Target, a DUF4406 domain-containing protein from Actinomyces: MRLYIAGPITGTDDFQAAFSNAAKDLREAGYDVRNPAAISPDAAMEKRRPRDTSWQMWMRVTTAMLATCDGVALLPGWRASRGAMVEADWAEAIGLPVMEIDDWLEERRYA

Starting antibody Fv: VH: EVQLVESGGGLIQPGGSLRLSCAASGLTLIGFKNSWVRQAPGKGLEWVSVIKFSGITFYADSVKGRFTISRDNSKNTLYLQMNSLRAEDTAVYYCARHSVRGISWGQGTLVTVSS VL: DIQMTQSPSSLSASVGDRVTITCQASQDVSYRLNWYQQKPGKAPKLLIYDMDELATGVPSRFSGSGSGTDFTFTISSLQPEDIATYYCQQLYRYPWTFGQGTRLEIK

In silico complex, binder last:
């Protein structure tokens, strides 16, 4: 089962550590993980359309990653992130499970 | 747009069995947590059971061993099998669907357990 | 099990009053607390989820606040249509227990 990690990046100190720690915990629990915070800026720039803002470019790249996933794992504070709220809504609209990190870990504890 | 419709309630004698259904429209029950909540006449709300997206289930102590929650993915329907019914199981039974931004409730179905 | 204790059990207030209902958990439930409104003969309606998030379509006069074990539900200016019973529920640990309810009446 492949999980996409969603959470705040803009205005959050050390956001890469929060995403990386969550990815580690989920992988140790047996999930396949896609971490949008690990996407190379250079790789994202290769896919930027001429009229994209930075936010539009990142949303295109991260949504493409999300579309390959089976569920969304939410970091604490995700409601303050416009991107995470869009990703959660998109996932639920197509029937994907959307839960916080600890809820995903609990699922494996009882699996 | 999301609608949950419970059915299968009725009058049953103590020791009897009954199966409640909750049919969903406007979205799937698959991929979400679904729960049953009951309310005895003139009383408060009581959580009964949950089925998680993975199929893992939890129950209130008052119903463990007697009630079974299940979900039929092909019919987009949640069930509550109630066995060994007792007078204290008399209640309106609601189904609920839990999303990350809220909860949808059905309108309820009445179960009366009386001799 | 985590016990949820609501206060008061009932209250009467006038239209325009500020109304406050409290809910206390026997253990820390983080922010995993919801508030529901239930009118006679109707299903419960979600008003506040995750402690302080207003549900879609719910008027802004309703609000929630709190921390861990102590939670507050507020109606800033009571309206006639707010006559109902209000419930809190923790969704942090199974069983997902409710408070006993608070019946609100208009004077």
């Amino acid at each position: 089962m492949r999980l996409y990690i969603a959470g705040p990046i803009t205005g959050t100190d050390d956001f890469q550590a929060a995403f990386s720690n969550a990815a580690k915990d989920l992988r140790e629990a047996g999930y396949d993980v896609r971490n949008p915070a690990a996407i190379s800026p250079d790789a994202a720039m290769e896919k930027r359309r001429p009229r994209d803002t930075s936010w539009q470019m990142w949303m295109r790249v991260t949504t493409a990653m999300l579309a390959t996933c089976d569920g969304v794992a939410l970091l604490p504070g995700w409601r303050a992130s416009r991107g995470a709220m869009v990703e959660a809504d998109w996932a639920e609209a197509i029937g994907l499970p959307v839960m916080e990190i600890d809820d995903w870990l609990e699922e494996r504890r009882y699996a | 747009e999301v609608q949950l419709v419970e059915s299968g309630g009725g009058l049953i004698q103590p020791g009897g069995s009954l199966r409640l259904s909750c049919a969903a429209s406007g979205l799937t029950l698959i991929g979400f947590k679904n729960s049953w909540v009951r309310q005895a006449p003139g009383k408060g709300l009581e959580w009964v059971s949950v089925i998680k997206f993975s199929g893992i289930t939890f129950y209130a102590d008052s119903v463990k061993g007697r009630f079974t929650i299940s979900r039929d993915n092909s019919k987009n329907t949640l069930y509550l099998q109630m066995n060994s019914l007792r007078a204290e199981d008399t209640a309106v039974y609601y189904c609920a669907r839990h999303s990350v931004r809220g909860i949808s409730w059905g309108q309820g179905t009445l179960v009366t357990v009386s001799s | 099990d985590i016990q949820m204790t609501q206060s008061p059990s009932s209250l009467s207030a006038s239209v325009g009053d500020r109304v406050t209902i409290t809910c206390q958990a026997s253990q820390d439930v983080s922010y995993r607390l919801n508030w529901y409104q239930q009118k006679p003969g109707k299903a419960p309606k979600l008003l506040i989820y995750d402690m302080d998030e207003l549900a879609t379509g719910v008027p802004s006069r309703f609000s929630g606040s709190g921390s861990g074990t102590d939670f507050t539900f507020t109606i800033s200016s009571l309206q006639p249509e707010d006559i109902a019973t209000y419930y809190c529920q923790q969704l942090y640990r199974y069983p997902w227990t409710f408070g006993q309810g608070t019946r609100l009446e208009i004077k």

The site is largely acidic. Helices present Trp78, Arg79, Asp89, Glu92, Asp103, Glu106 and Glu107, while a strand and loops supply Pro97, Val98, Met99, Glu100 and Tyr110. Target residues carry no prefix; antibody residues are marked H: (heavy) or L: (light) and numbered sequentially along each chain. Every structure and binding effect described here is computed, not measured. Each candidate modifies the incumbent, the best design so far, and is compared with it.

## Candidate 1

H:Lys52, in CDR-H2, forms salt bridges with Glu106 and Glu107. With H:p.Lys52Leu, predicted binding goes up, and the substitution is retained. Leucine packs against both glutamates, H:Lys33 gains salt bridges to Asp103 and Glu106, and some Glu92 contacts lapse. The benefit may lie in this rearrangement as much as in leucine itself.

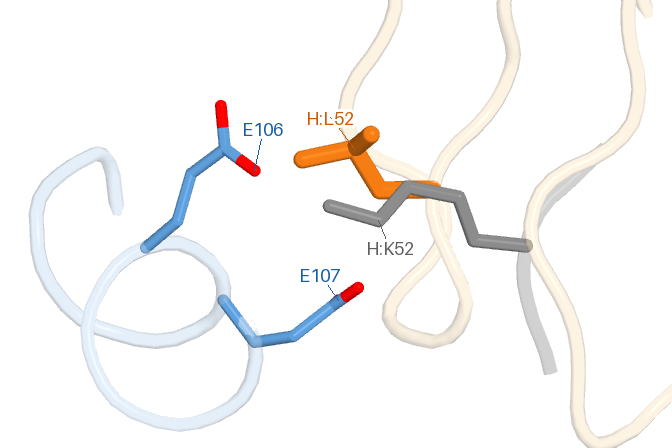
H:p.Lys52Leu beside Glu106 and Glu107, with the old side chain gray, the new orange and target residues blue. The close-ups each come from a single predicted structure, whose polar contacts are dashed; the text follows the consensus of the predictions, so the two can differ.

## Candidate 2

H:p.Gly31Ala alters a CDR-H1 residue that grazes Pro97; H:p.Phe53Val replaces a ring contacting Met1, Pro97, Met99, Trp104 and Glu107. The modelled complex is tighter, and both are carried forward. Alanine rests on Pro97, and valine keeps Pro97, Met99 and a backbone hydrogen bond to Glu107. Compact nonpolar groups seem to suit this patch, though neither substitution is isolated.

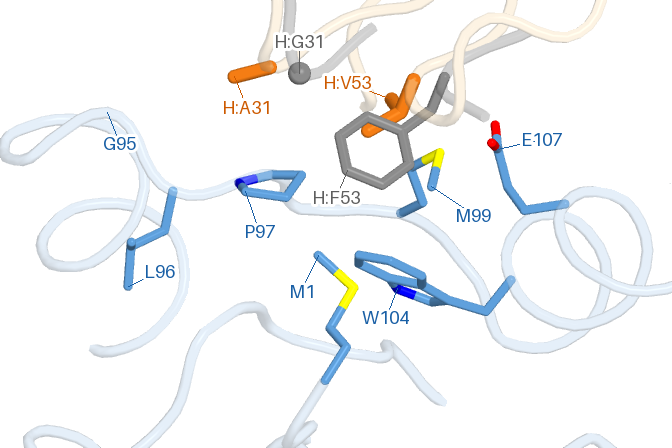
H:p.Gly31Ala and H:p.Phe53Val near Pro97, Met99, Trp104 and Glu107.

## Candidate 3

H:p.Leu52Arg replaces the leucine on Glu106 and Glu107, and H:p.Arg101Lys the CDR-H3 arginine on Trp78 and Asp89. This candidate is predicted to bind more weakly. Both new residues form salt bridges, with Glu107 and Asp89 respectively, but the Trp78 contact goes, and H:Lys33 and L:Tyr94 release Glu106. These losses probably outweigh the added charge pair.

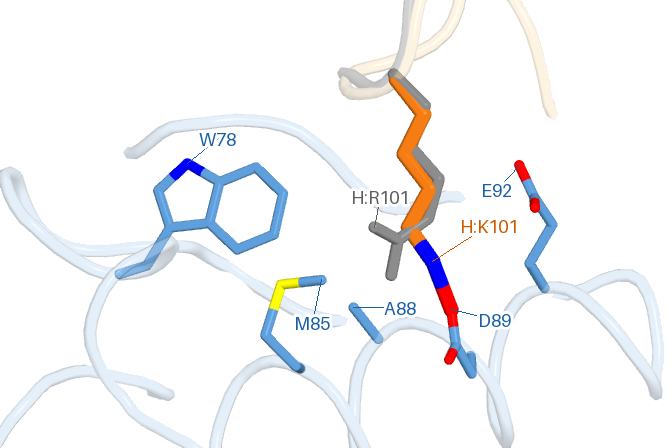
H:p.Arg101Lys near Trp78, Asp89 and Glu92.

## Candidate 4

Framework L:Tyr49 brushes Arg79, while L:Tyr94 in CDR-L3 packs and hydrogen-bonds with Glu106. Edited by L:p.Tyr49Phe and L:p.Tyr94Trp, the antibody is expected to bind about as strongly, so the incumbent stands. Phenylalanine packs on Arg79 and tryptophan reproduces both Glu106 contacts, perhaps offsetting those that H:Lys33 and H:Leu52 lose there.

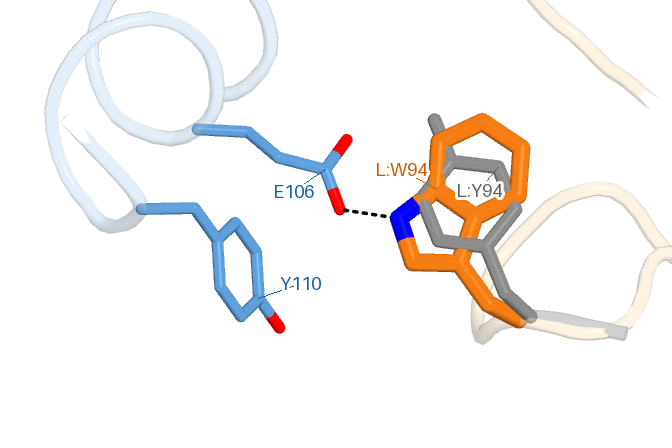
L:p.Tyr94Trp beside Glu106 and Tyr110.

## Candidate 5

H:p.Leu52Lys restores lysine against Glu106 and Glu107, and L:p.Tyr49Arg replaces the tyrosine skirting Arg79. Predicted binding stays about level, and neither is adopted. Lysine pairs with Glu106, while arginine pairs with Glu100 but lies close to the like-charged Arg79. Favorable and unfavorable effects may cancel.

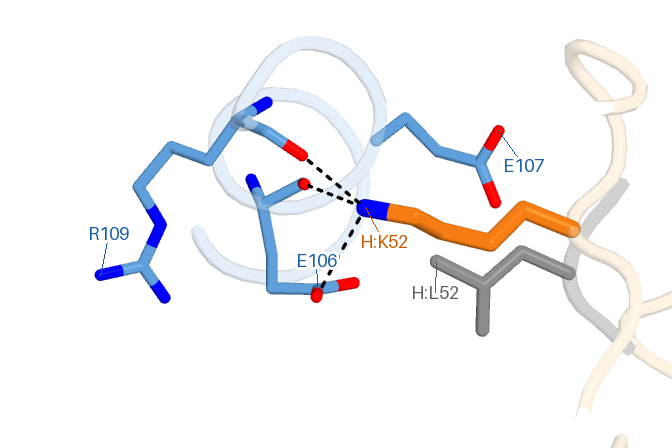
H:p.Leu52Lys near Glu106, Glu107 and Arg109.

## Candidate 6

H:Ser54 packs against Glu107 and hydrogen-bonds to it through both side chain and backbone. The H:p.Ser54Asn complex is computed to be about as tight as the incumbent, which remains. Asparagine keeps similar contacts, now bonding to the glutamate's backbone, so either small polar residue appears to serve.

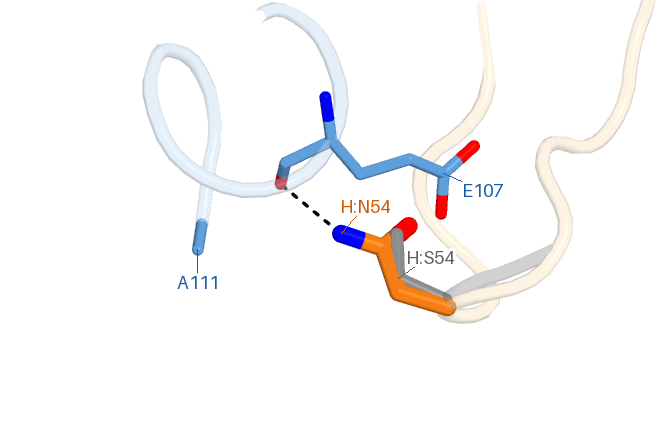
H:p.Ser54Asn near Glu107 and Ala111.

## Candidate 7

L:p.Tyr94Arg removes the ring that packs and hydrogen-bonds with Glu106. Evaluated alone, it gives weaker predicted binding. Arginine forms a salt bridge with Glu106, but heavy-chain packing on Trp78, Glu92 and Glu106 is lost. An aromatic ring may support the surrounding interface better than a flexible charged chain.

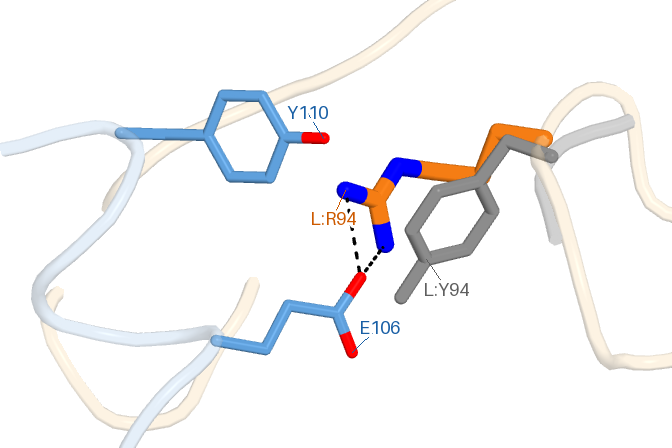
L:p.Tyr94Arg beside Glu106 and Tyr110.

## Candidate 8

In CDR-H1, H:Thr28 hardly reaches Gly95, whereas H:Lys33 bridges Asp103 and Glu106. Given H:p.Thr28Val and H:p.Lys33Phe, the antibody is expected to bind far less strongly. Valine makes no lasting contact; phenylalanine packs on Met99 and Asp103 but cannot pair with an acid. Losing both salt bridges is the likelier cause, although the substitutions are not separated.

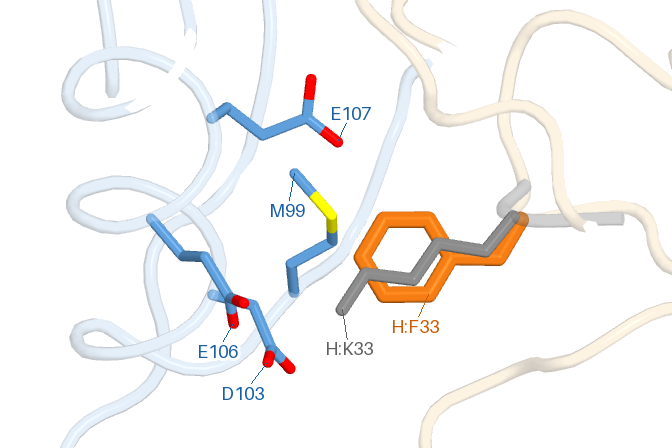
H:p.Lys33Phe among Met99, Asp103, Glu106 and Glu107.

## Candidate 9

L:Arg93, in CDR-L3, has no persistent target contact. With L:p.Arg93Asp, predicted binding is essentially unchanged, and the incumbent stays. Aspartate makes no stable contact either, which probably explains why reversing the charge matters so little.

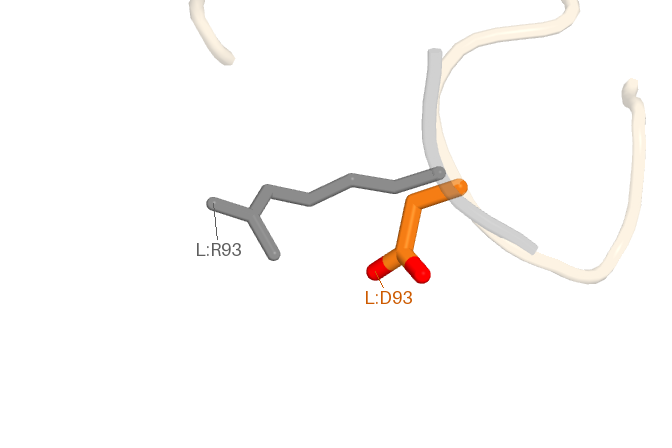
L:p.Arg93Asp, with no target residue near enough to draw.

## Candidate 10

H:p.Val53Lys alters the valine on Pro97 and Met99, and L:p.Glu53Val the CDR-L2 glutamate paired with Arg79. The modelled complex is less tight than the incumbent. Lysine touches Pro97 and Trp104 but leaves Met99, and the light-chain valine packs on Arg79 without a salt bridge. Either loss could be responsible.

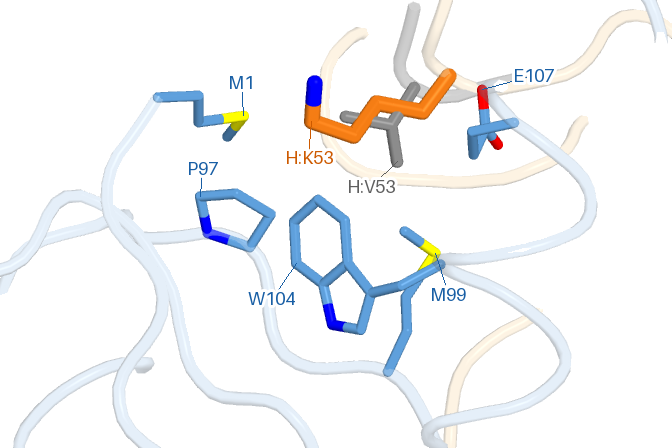
H:p.Val53Lys near Pro97, Met99, Trp104 and Glu107.

## Candidate 11

H:p.Ser54Val replaces the hydroxyl bonded to Glu107, and L:p.Glu53Tyr the carboxylate paired with Arg79. This candidate is computed to bind more weakly. Both new residues pack against the same partners, but the side-chain hydrogen bond and salt bridge disappear, suggesting that packing alone is a poor replacement.

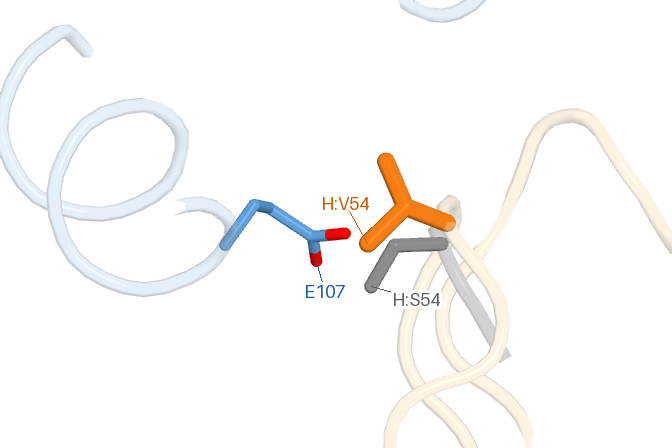
H:p.Ser54Val beside Glu107.

## Candidate 12

H:Leu52 lies on Glu106 and Glu107; L:Asp50, in CDR-L2, pairs with Arg79 but sits near the like-charged Glu100. After H:p.Leu52Asn and L:p.Asp50Trp, the antibody is expected to bind about equally well, and neither is kept. Asparagine hydrogen-bonds to Glu107, tryptophan spreads over Trp78, Arg79 and Glu100, and L:Asp52 takes over the Arg79 salt bridge, plausibly compensating.

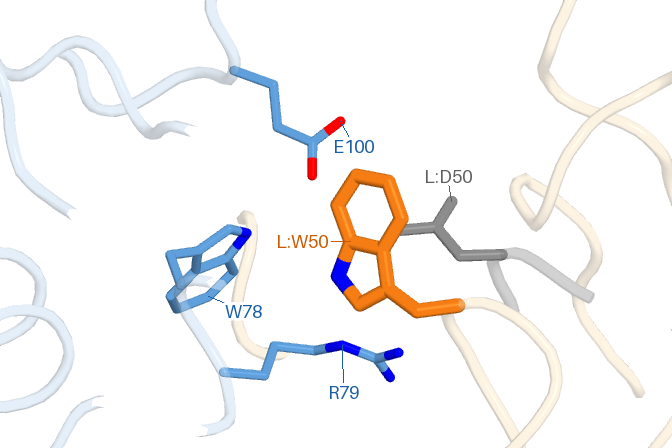
L:p.Asp50Trp against Trp78, Arg79 and Glu100.

## Candidate 13

H:p.Ala31Gly removes the methyl group on Pro97, and H:p.Ser99Leu enlarges a CDR-H3 residue at the fringe of Glu92. Predicted binding goes down. Leucine gains no real contact, glycine scarcely reaches Pro97, and H:Val53 also leaves it. Poorer coverage of the proline is a plausible cause, though leucine may contribute.

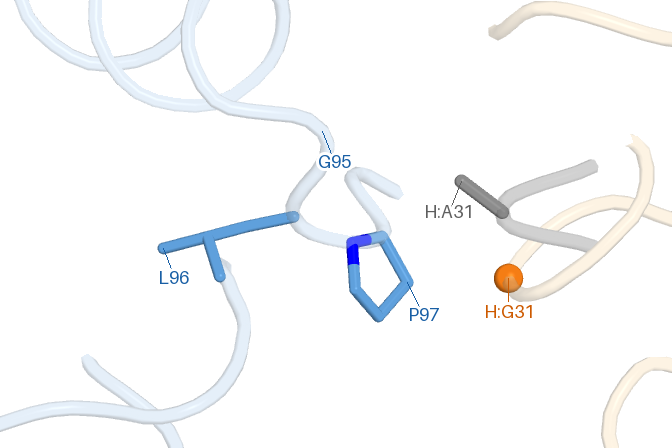
H:p.Ala31Gly near Gly95, Leu96 and Pro97.

## Candidate 14

H:Phe32 packs on Glu92, and L:Tyr31 in CDR-L1 packs and hydrogen-bonds with Glu100. The complex with H:p.Phe32Tyr and L:p.Tyr31His is predicted to be tighter, making this the incumbent. Tyrosine now hydrogen-bonds to Glu92, while histidine preserves the Glu100 bond without the packing. The added hydroxyl offers a natural explanation, but is not tested alone.

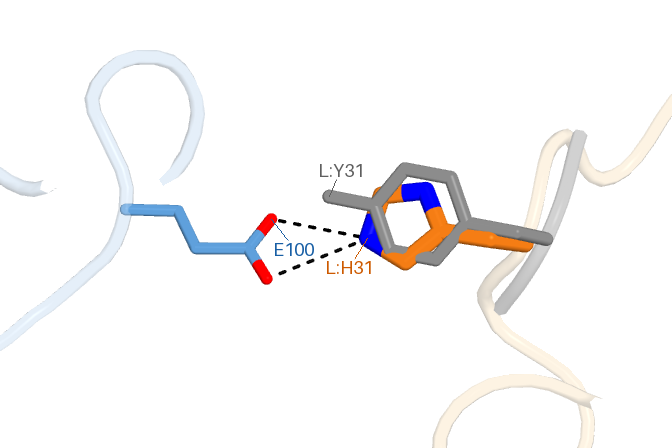
L:p.Tyr31His beside Glu100.

## Candidate 15

H:p.Leu52Asp and H:p.Ser54Gly alter two residues that contact Glu107, the leucine also touching Glu106. This candidate shows weaker computed binding. Aspartate places negative charge beside Glu107, glycine keeps only the backbone bond, and neighboring contacts with Glu106 and Tyr110 lapse. Repulsion and the missing hydroxyl may both matter.

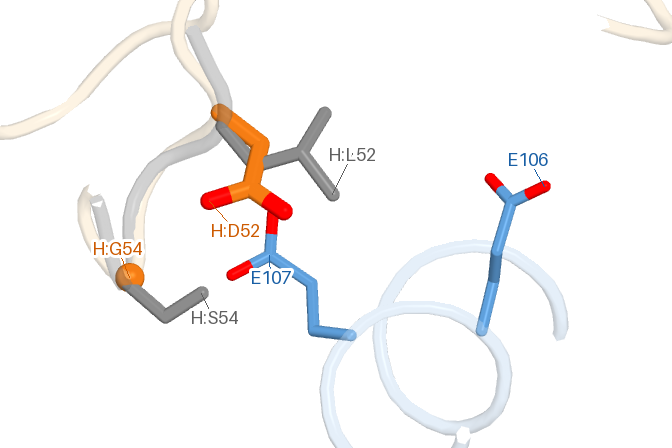
H:p.Leu52Asp and H:p.Ser54Gly near Glu106 and Glu107.

## Candidate 16

H:Val53 covers Pro97 and Met99. Edited by H:p.Val53Ala alone, the antibody is expected to bind far less strongly. The backbone bond to Glu107 survives, but both packing contacts vanish. Alanine is apparently too short to reach this hydrophobic patch.

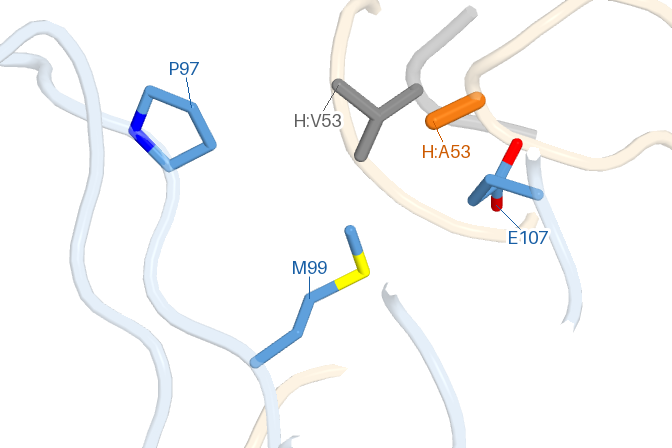
H:p.Val53Ala near Pro97, Met99 and Glu107.

## Candidate 17

H:p.Val53Glu replaces the same valine on Pro97 and Met99, and H:p.Ser99Thr the serine bordering Glu92. Predicted binding falls sharply. No reliable arrangement of the complex emerges, so contacts cannot explain the result. A carboxylate between a hydrophobic patch and Glu107 would presumably be unfavorable, but threonine's part is unknown.

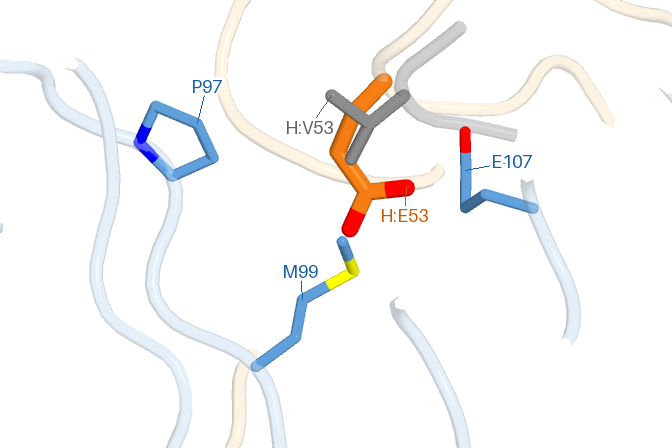
H:p.Val53Glu near Pro97, Met99 and Glu107.

## The resulting design

Candidate 14 is the best overall: VH: EVQLVESGGGLIQPGGSLRLSCAASGLTLIAYKNSWVRQAPGKGLEWVSVILVSGITFYADSVKGRFTISRDNSKNTLYLQMNSLRAEDTAVYYCARHSVRGISWGQGTLVTVSS VL: DIQMTQSPSSLSASVGDRVTITCQASQDVSHRLNWYQQKPGKAPKLLIYDMDELATGVPSRFSGSGSGTDFTFTISSLQPEDIATYYCQQLYRYPWTFGQGTRLEIK

It carries H:p.Gly31Ala, H:p.Phe32Tyr, H:p.Lys52Leu, H:p.Phe53Val and L:p.Tyr31His. It is predicted to bind far better than the starting antibody, with a confidently modelled interface.

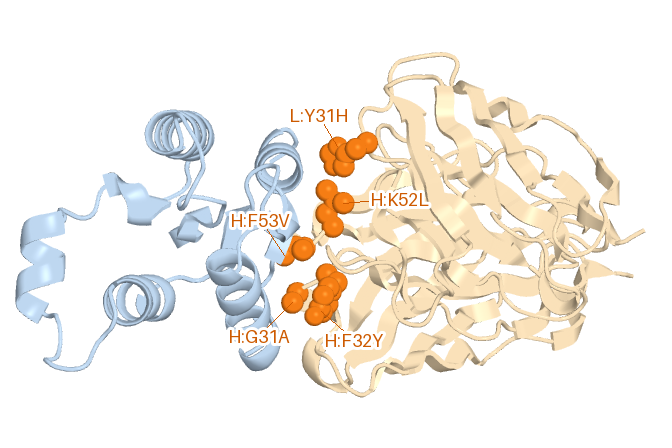
The final complex, with the target pale blue, the antibody pale orange and substituted side chains as orange spheres.

The predictions favor nonpolar cover for Pro97 and Met99, with valine at H:53 the best-supported choice and alanine alongside at H:31. Around this patch they favor lysine at H:33 for Asp103 and Glu106, an aromatic hydrogen-bond donor at L:94, a small polar residue at H:54 for Glu107, and glutamate at L:53 for Arg79. Tyrosine at H:32 and histidine at L:31 are supported as a pair. Leucine suits H:52, although lysine and asparagine are tolerated in combination with other substitutions.

H:Val100 on the hydrophobic surface around Trp78, H:Ile56 and H:Phe58 on Tyr110, and L:Arg32 on Glu100 and Asp103 also carry the modelled interface but are never varied; H:Arg101, paired with Asp89 and Glu92, is never varied alone.

The predictions argue against shrinking or charging H:53, placing an acid beside Glu107, and trading the salt bridges of H:Lys33 or L:Glu53 for packing alone. Despite the acidic site, they give no support to simply adding positive charge.